An arginine that follows two glycines in a loop is the most distinctive residue of the site considered here. The target is a TlpA disulfide reductase family protein from Nocardioides, or possibly one domain of it, and the binder is a nanobody.

Target sequence: MRVLPDLSLRCLTSQEEVRLRDLGGRAMVVNLWATWCGPCRAEMPMLQAAHDDLGGQVAFLGVGTKDPSTVAGPFLEEVGVRYPQVVDPAAELLRATQVPGLPVTLFLAPDGEIVDQHIGRLDRDTLDELVAKILEDAASRH

Starting nanobody: QVQLVESGGGLVQVGGSLRLSCVVSGSTSSSNFLGWYRQAPGKRREMVADIFLPTDINYAGSVKGRFTISRDNAKKTSYLQMNNVKPEDTGVYYCRLVFSLDYWGQGTQVTVSS

A model of the two together, with the target as the first chain:
Amino acid sequence: MRVLPDLSLRCLTSQEEVRLRDLGGRAMVVNLWATWCGPCRAEMPMLQAAHDDLGGQVAFLGVGTKDPSTVAGPFLEEVGVRYPQVVDPAAELLRATQVPGLPVTLFLAPDGEIVDQHIGRLDRDTLDELVAKILEDAASRH
Amino acid sequence: QVQLVESGGGLVQVGGSLRLSCVVSGSTSSSNFLGWYRQAPGKRREMVADIFLPTDINYAGSVKGRFTISRDNAKKTSYLQMNNVKPEDTGVYYCRLVFSLDYWGQGTQVTVSS
Repeated sequence: MRVLPDLSLRCLTSQEEVRLRDLGGRAMVVNLWATWCGPCRAEMPMLQAAHDDLGGQVAFLGVGTKDPSTVAGPFLEEVGVRYPQVVDPAAELLRATQVPGLPVTLFLAPDGEIVDQHIGRLDRDTLDELVAKILEDAASRH
Repeated sequence: QVQLVESGGGLVQVGGSLRLSCVVSGSTSSSNFLGWYRQAPGKRREMVADIFLPTDINYAGSVKGRFTISRDNAKKTSYLQMNNVKPEDTGVYYCRLVFSLDYWGQGTQVTVSS
């Protein structure tokens, strides 16, 4: 999968929909998670810390998979995640990845091209390496 | 055809305020990324502020606490409120939208005088 599929997903905190093909402007980390996913819970505080450390150089987007918004919000508060979220109750994005489980993390160049993906729990060192790769890729496209 | 038109620039005294506007026209259904950039004479264009989705707002360190970015999706307009301006804020201010393509306005000049 070289680009995100042509899906529109609803923002968790508003009635706005996000067309995934319209994402761009910054290098981006897209994290697919669910409230019932233990490895997701384990990594998400670290993802928030990385978001804060990067200071806006990299945008983070969470995709709440198979969860209704009523359980996703409290879960995000518990793990301390504050970056933007969309909901995917039918797991359409996860199905498009052809990965059978969660978490899945996609690494996007500023033009929306998927440069890399990571299946399963991330640690900070692996995240930093993959982020550096998308930032290097963005620079070389210039 | 998507077009961005900035307005609200001009001469402002040190410590004063300006509000810049960027109106998006053309056939676009949504925008997930809005940004304001500036370029001072002899310098590279730099990010000032951006919005990614409704809640992810970022500022350059030199403008934090003084500038505020916002948007009104119904009016397809982005705003940059500039308060307590300094001489280093002088430059041409550009708005940027990203969909499938990267769109820039033509710029609006801000000049800070003492």

All structures and outcomes are computed, and none has been tested by experiment. Numbering runs sequentially along each chain rather than by an antibody scheme. Each variant is built on and compared with the reference, the best design so far. Initially this is the starting nanobody, which has no reliably predicted pose.

## Variant 1: D56S + V98D

Taken alone, the D56S + V98D variant may well bind less tightly than the reference, according to the prediction. It removes a negative charge from CDR2 and replaces a hydrophobic CDR3 residue with an acidic one. Neither design docks convincingly, so no contact explains the decline, and neither substitution is kept.

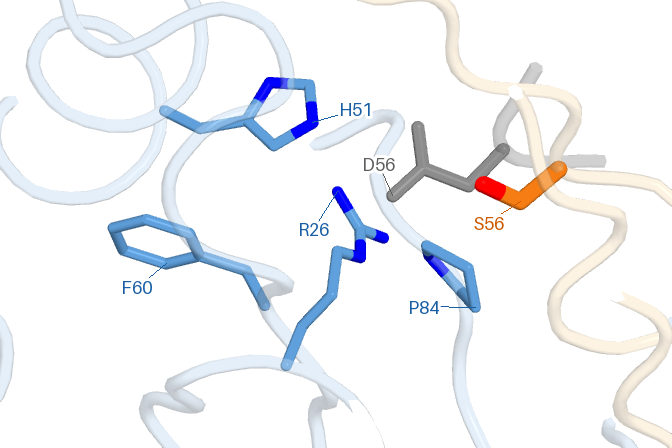
D56S near target Arg26, His51, Phe60 and Pro84, with the old side chain gray, the new one orange and target residues blue. Dashes in these pictures mark polar contacts in a single prediction; the text goes by what most predictions agree on, which may be fewer bonds.

## Variant 2: D56E + N58L

Given D56E + N58L, predicted binding drops. Within CDR2, glutamate keeps the charge on a longer side chain, while leucine replaces a polar amide. The pose remains uncertain and the two effects cannot be separated, so the reference stands.

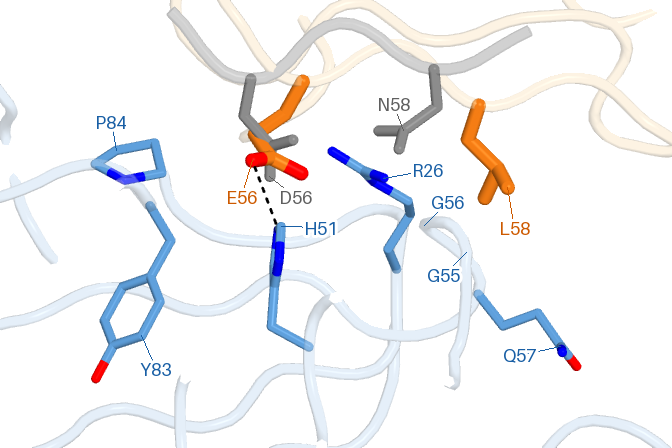
D56E + N58L, with target residues including Arg26, Gly56 and Pro84.

## Variant 3: S100G

The modelled interaction benefits from S100G. A credible pose emerges, in which the backbone of Gly100 in CDR3 hydrogen-bonds to target Asp22. Glycine is small and flexible, which probably lets the main chain approach closely. This variant becomes the reference.

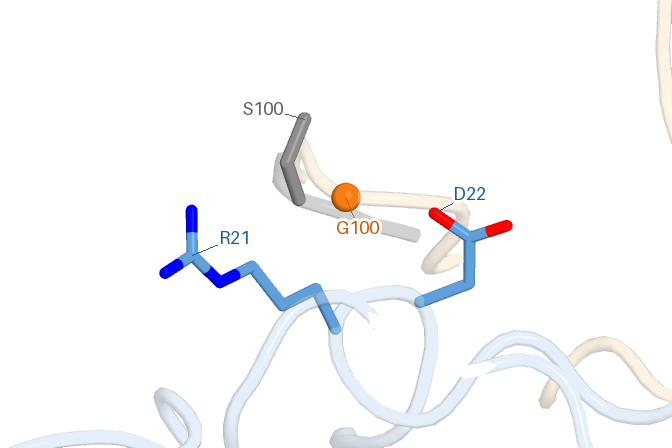
S100G beside target Arg21 and Asp22.

## Variant 4: F99I

Predicted binding strength for F99I seems higher than for the reference. This CDR3 position rests against target Asp22 both before and after, so the contacts do not explain the gain, although the smaller isoleucine may fit more easily than a ring. F99I is carried forward.

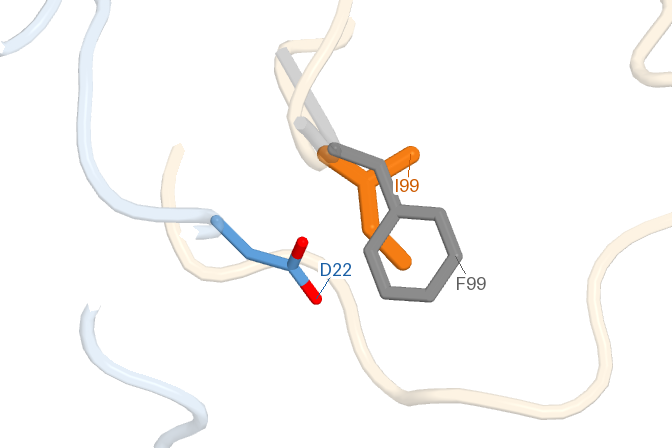
F99I beside target Asp22.

## Variant 5: F33D

The F33D variant is predicted to bind far less tightly than the reference. Phe33 in CDR1 lies against target Gly25 and Arg26, and with aspartate the pose becomes unreliable. A broad ring presumably covers the exposed backbone and the arginine side chain as a short carboxylate cannot. Phe33 stays.

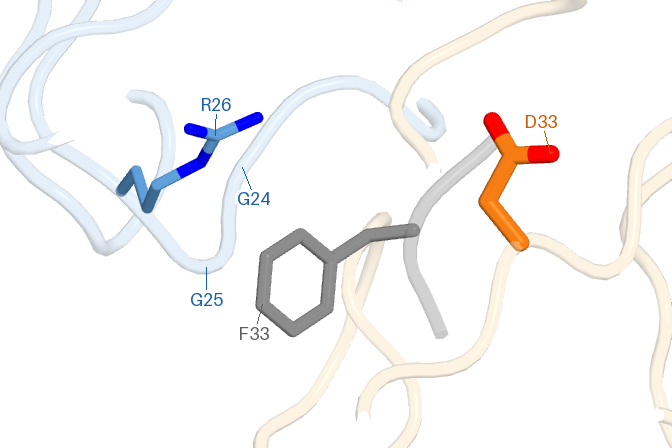
F33D near target Gly24, Gly25 and Arg26.

## Variant 6: G100N

With G100N, computed binding drops. Gly100 makes a main-chain hydrogen bond with the backbone of target Asp22, whereas asparagine only grazes Arg19, Arg21 and Asp22, and binder Ile99 loses its packing on Asp22. Since serine also fares worse than glycine, a side chain here probably hinders the approach of CDR3. Glycine is retained.

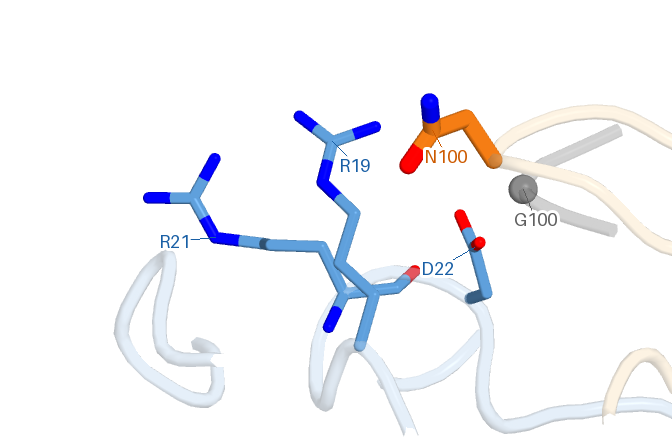
G100N near target Arg19, Arg21 and Asp22.

## Variant 7: L101R

The predicted interaction is essentially unaffected by L101R. Neither leucine nor arginine at this CDR3 position touches the target consistently, which may be why so different a side chain is tolerated. The reference is unchanged.

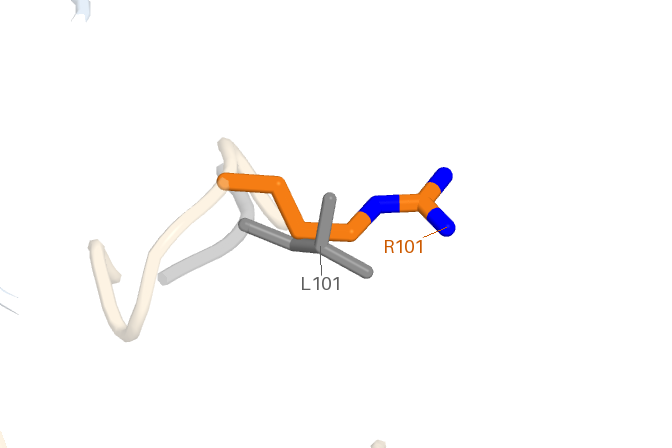
L101R, with no target residue close enough to draw.

## Variant 8: N58V + I99F

Predicted binding strength for N58V + I99F seems far lower than for the reference. Asn58 in CDR2 sits against target Gly56, and Ile99 against target Asp22, but the variant has no dependable pose. Restoring Phe99 undoes an earlier gain, so the cost of the branched, nonpolar Val58 is unknown. Both are discarded.

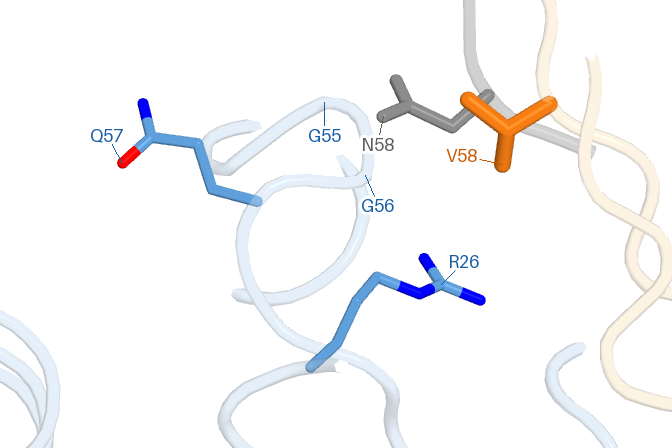
N58V near target Arg26, Gly55, Gly56 and Gln57.

## Variant 9: S30N + R96G

The S30N + R96G variant is expected to bind much less tightly than the reference. Ser30 in CDR1 hydrogen-bonds to target Glu16, while Arg96 in CDR3 packs against target Gly25 and hydrogen-bonds to its backbone. Enlarging one side chain and deleting the other leaves no credible pose. Either could be responsible, and neither is kept.

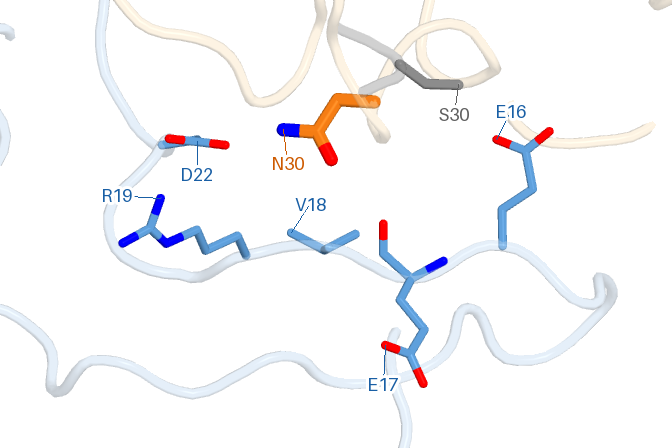
S30N near target Glu16, Glu17, Val18, Arg19 and Asp22.

## Variant 10: S31L + I57K

Given S31L + I57K, predicted binding rises. Position 31 in CDR1 makes no lasting contact either way, and position 57 in CDR2 goes from no steady contact to brushing target Arg26. The larger changes lie elsewhere. Binder Phe52 now packs on target Leu61, and in the framework Arg71 forms a salt bridge with target Glu16 while Asn73 packs against it. Binder Arg96 loses its hydrogen bond to Gly25.

The gain appears indirect, perhaps from a reseating of the nanobody, and cannot be assigned to either substitution. Both enter the reference.

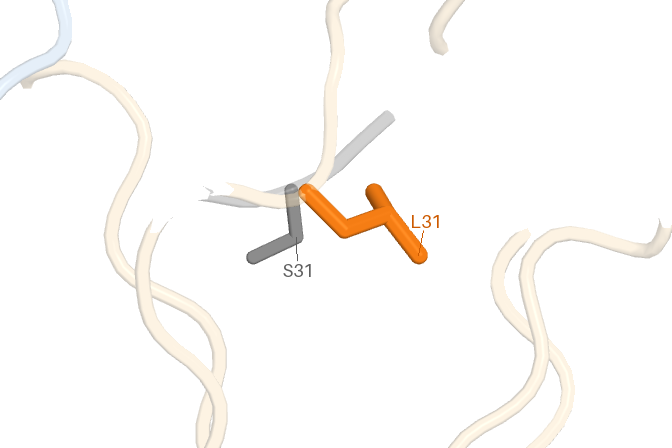
S31L, with no target residue within drawing distance.

## Variant 11: F33D

The modelled interaction suffers greatly when F33D is introduced into this newer reference. Phe33 covers target Gly24, Gly25 and Arg26. Aspartate trades that packing for a salt bridge with Arg26, and binder Phe52 loses contact with target Leu61. Together with variant 5, this suggests that covering the loop matters more here than pairing with its charge. Phe33 is kept.

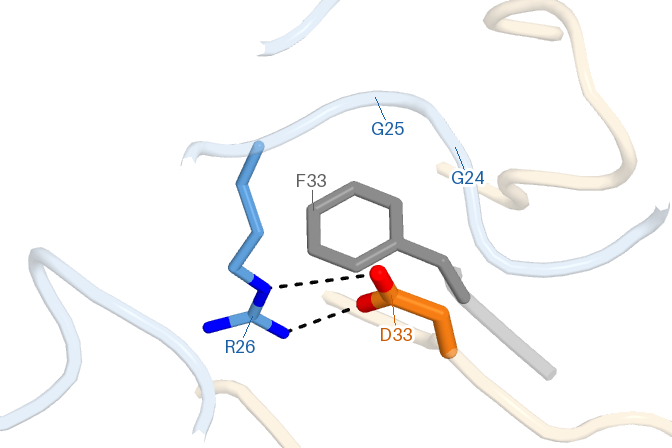
F33D with target Gly24, Gly25 and Arg26.

## Variant 12: D56T

Predicted binding strength for D56T seems far below that of the reference. Asp56 in CDR2 engages target Arg26 through a salt bridge and a backbone hydrogen bond, and also packs on target Pro84. With neutral, branched threonine, no reliable pose remains, and Asp56 stays. Both charge and length may matter, since the serine and glutamate variants also fare worse, although each carries a second substitution.

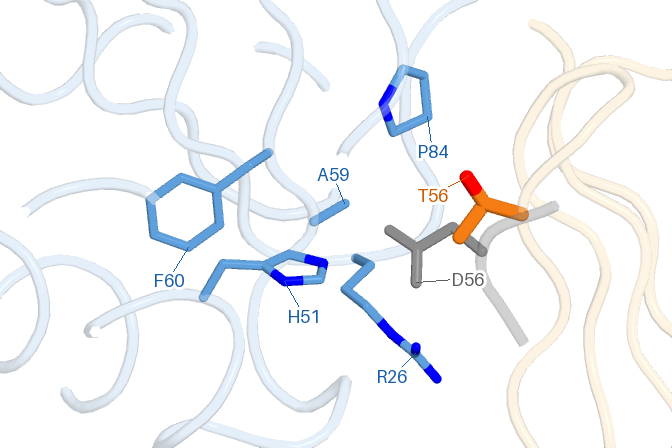
D56T near target Arg26, His51, Ala59, Phe60 and Pro84.

## Variant 13: I51A + T55N

The I51A + T55N variant is predicted to bind far more weakly than the reference. In CDR2, Ile51 only grazes target Arg26 and Thr55 only grazes target Pro84, yet the variant no longer docks convincingly. Such light contacts hardly explain the loss; one or both residues may instead support the shape of the loop. The pair is discarded.

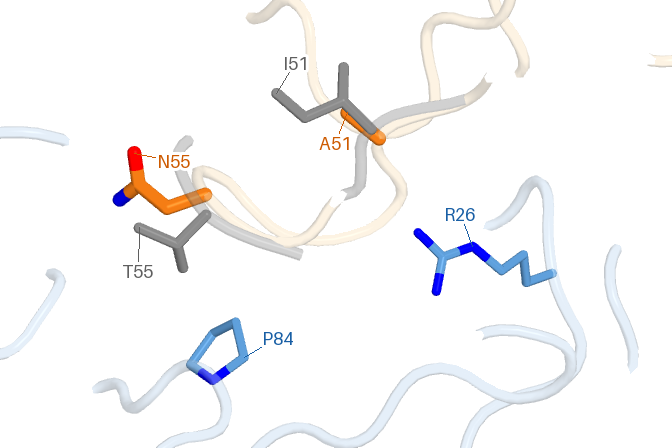
I51A + T55N laid onto the earlier design's pose, near target Arg26 and Pro84.

## Variant 14: L34M + L101R

With L34M + L101R, computed binding rises. Neither position 34 in CDR1 nor position 101 in CDR3 holds a steady target contact, before or after. Binder Asn32, however, gains packing on target Val18, while Asn73 loses a hydrogen bond to target Glu16. The flexible methionine may adjust CDR1, but L101R was neutral only in an earlier reference, so the credit remains uncertain. Both are carried forward.

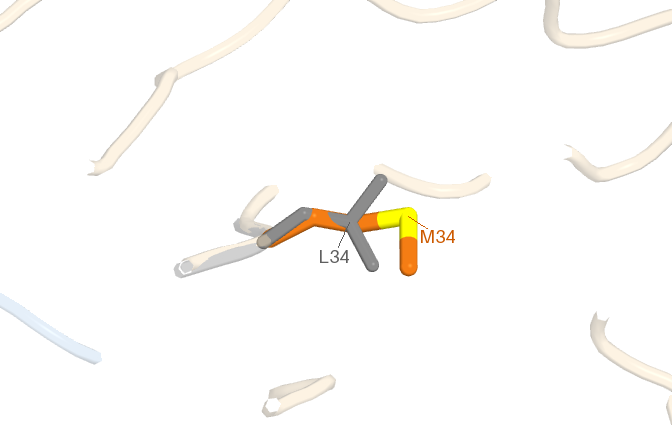
L34M, with no target residue near enough to show.

## Variant 15: N32I

The predicted interaction is largely unaffected by N32I. Asn32 in CDR1 packs on target Val18, and isoleucine keeps that contact while also reaching Asp22. Placing a nonpolar group beside an acidic residue may offset the extra packing. The reference keeps Asn32.

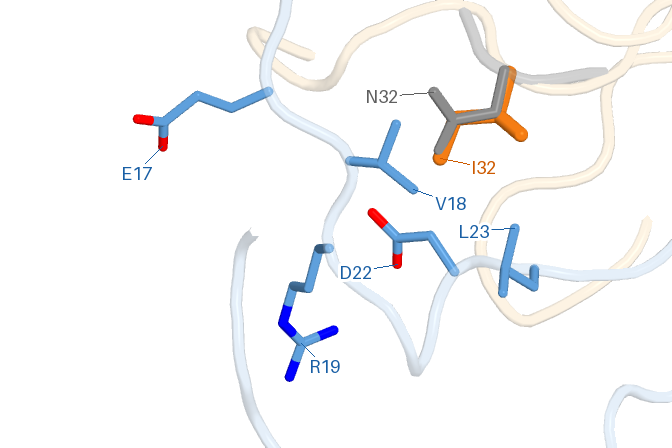
N32I near target Glu17, Val18, Arg19, Asp22 and Leu23.

## What the target asks of a binder

The best design is variant 14, which carries S31L + L34M + I57K + F99I + G100G's parent change S100G + L101R. It is predicted to bind far better than the starting nanobody, with a confidently modelled interface.

Final nanobody: QVQLVESGGGLVQVGGSLRLSCVVSGSTSSLNFMGWYRQAPGKRREMVADIFLPTDKNYAGSVKGRFTISRDNAKKTSYLQMNNVKPEDTGVYYCRLVIGRDYWGQGTQVTVSS

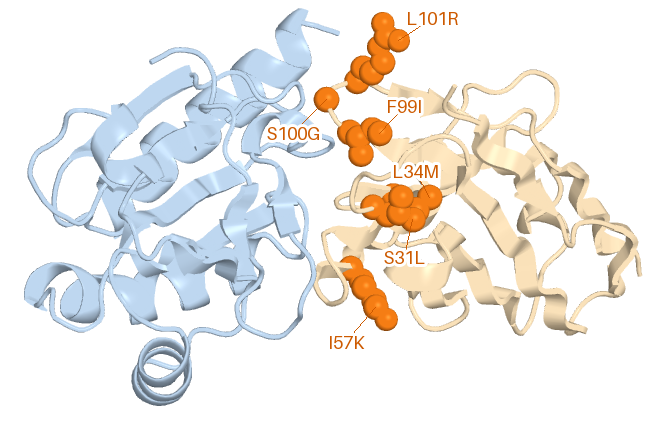
The final complex, with the target pale blue, the binder pale orange and side chains that differ from the start as orange spheres.

The predictions favor surrounding target Arg26 with both charge and packing: binder Asp50 and Asp56 form salt bridges, while the ring of Phe33 covers Gly25 and Arg26. In CDR2, Phe52 rests on target Leu23, Met28, Ala59, Leu61 and Pro84, and Leu53 on Cys11, Val18 and Pro84. Binder Arg71 supplies a positive charge for target Glu16. Asp50, Phe52, Leu53 and Arg71 are never varied, so their value is inferred from contacts alone.

In CDR3, where Val98 lies against target Gly24 and Gly25, the predictions favor isoleucine over phenylalanine at 99 and glycine at 100, whose backbone bonds to that of target Asp22. Positions 32 and 101 appear more tolerant. The changes to avoid are aspartate in place of the ring at 33, loss of the aspartate at 56 and a side chain at 100. Residues with little or no target contact also deserve care, since changing them can move predicted binding in either direction.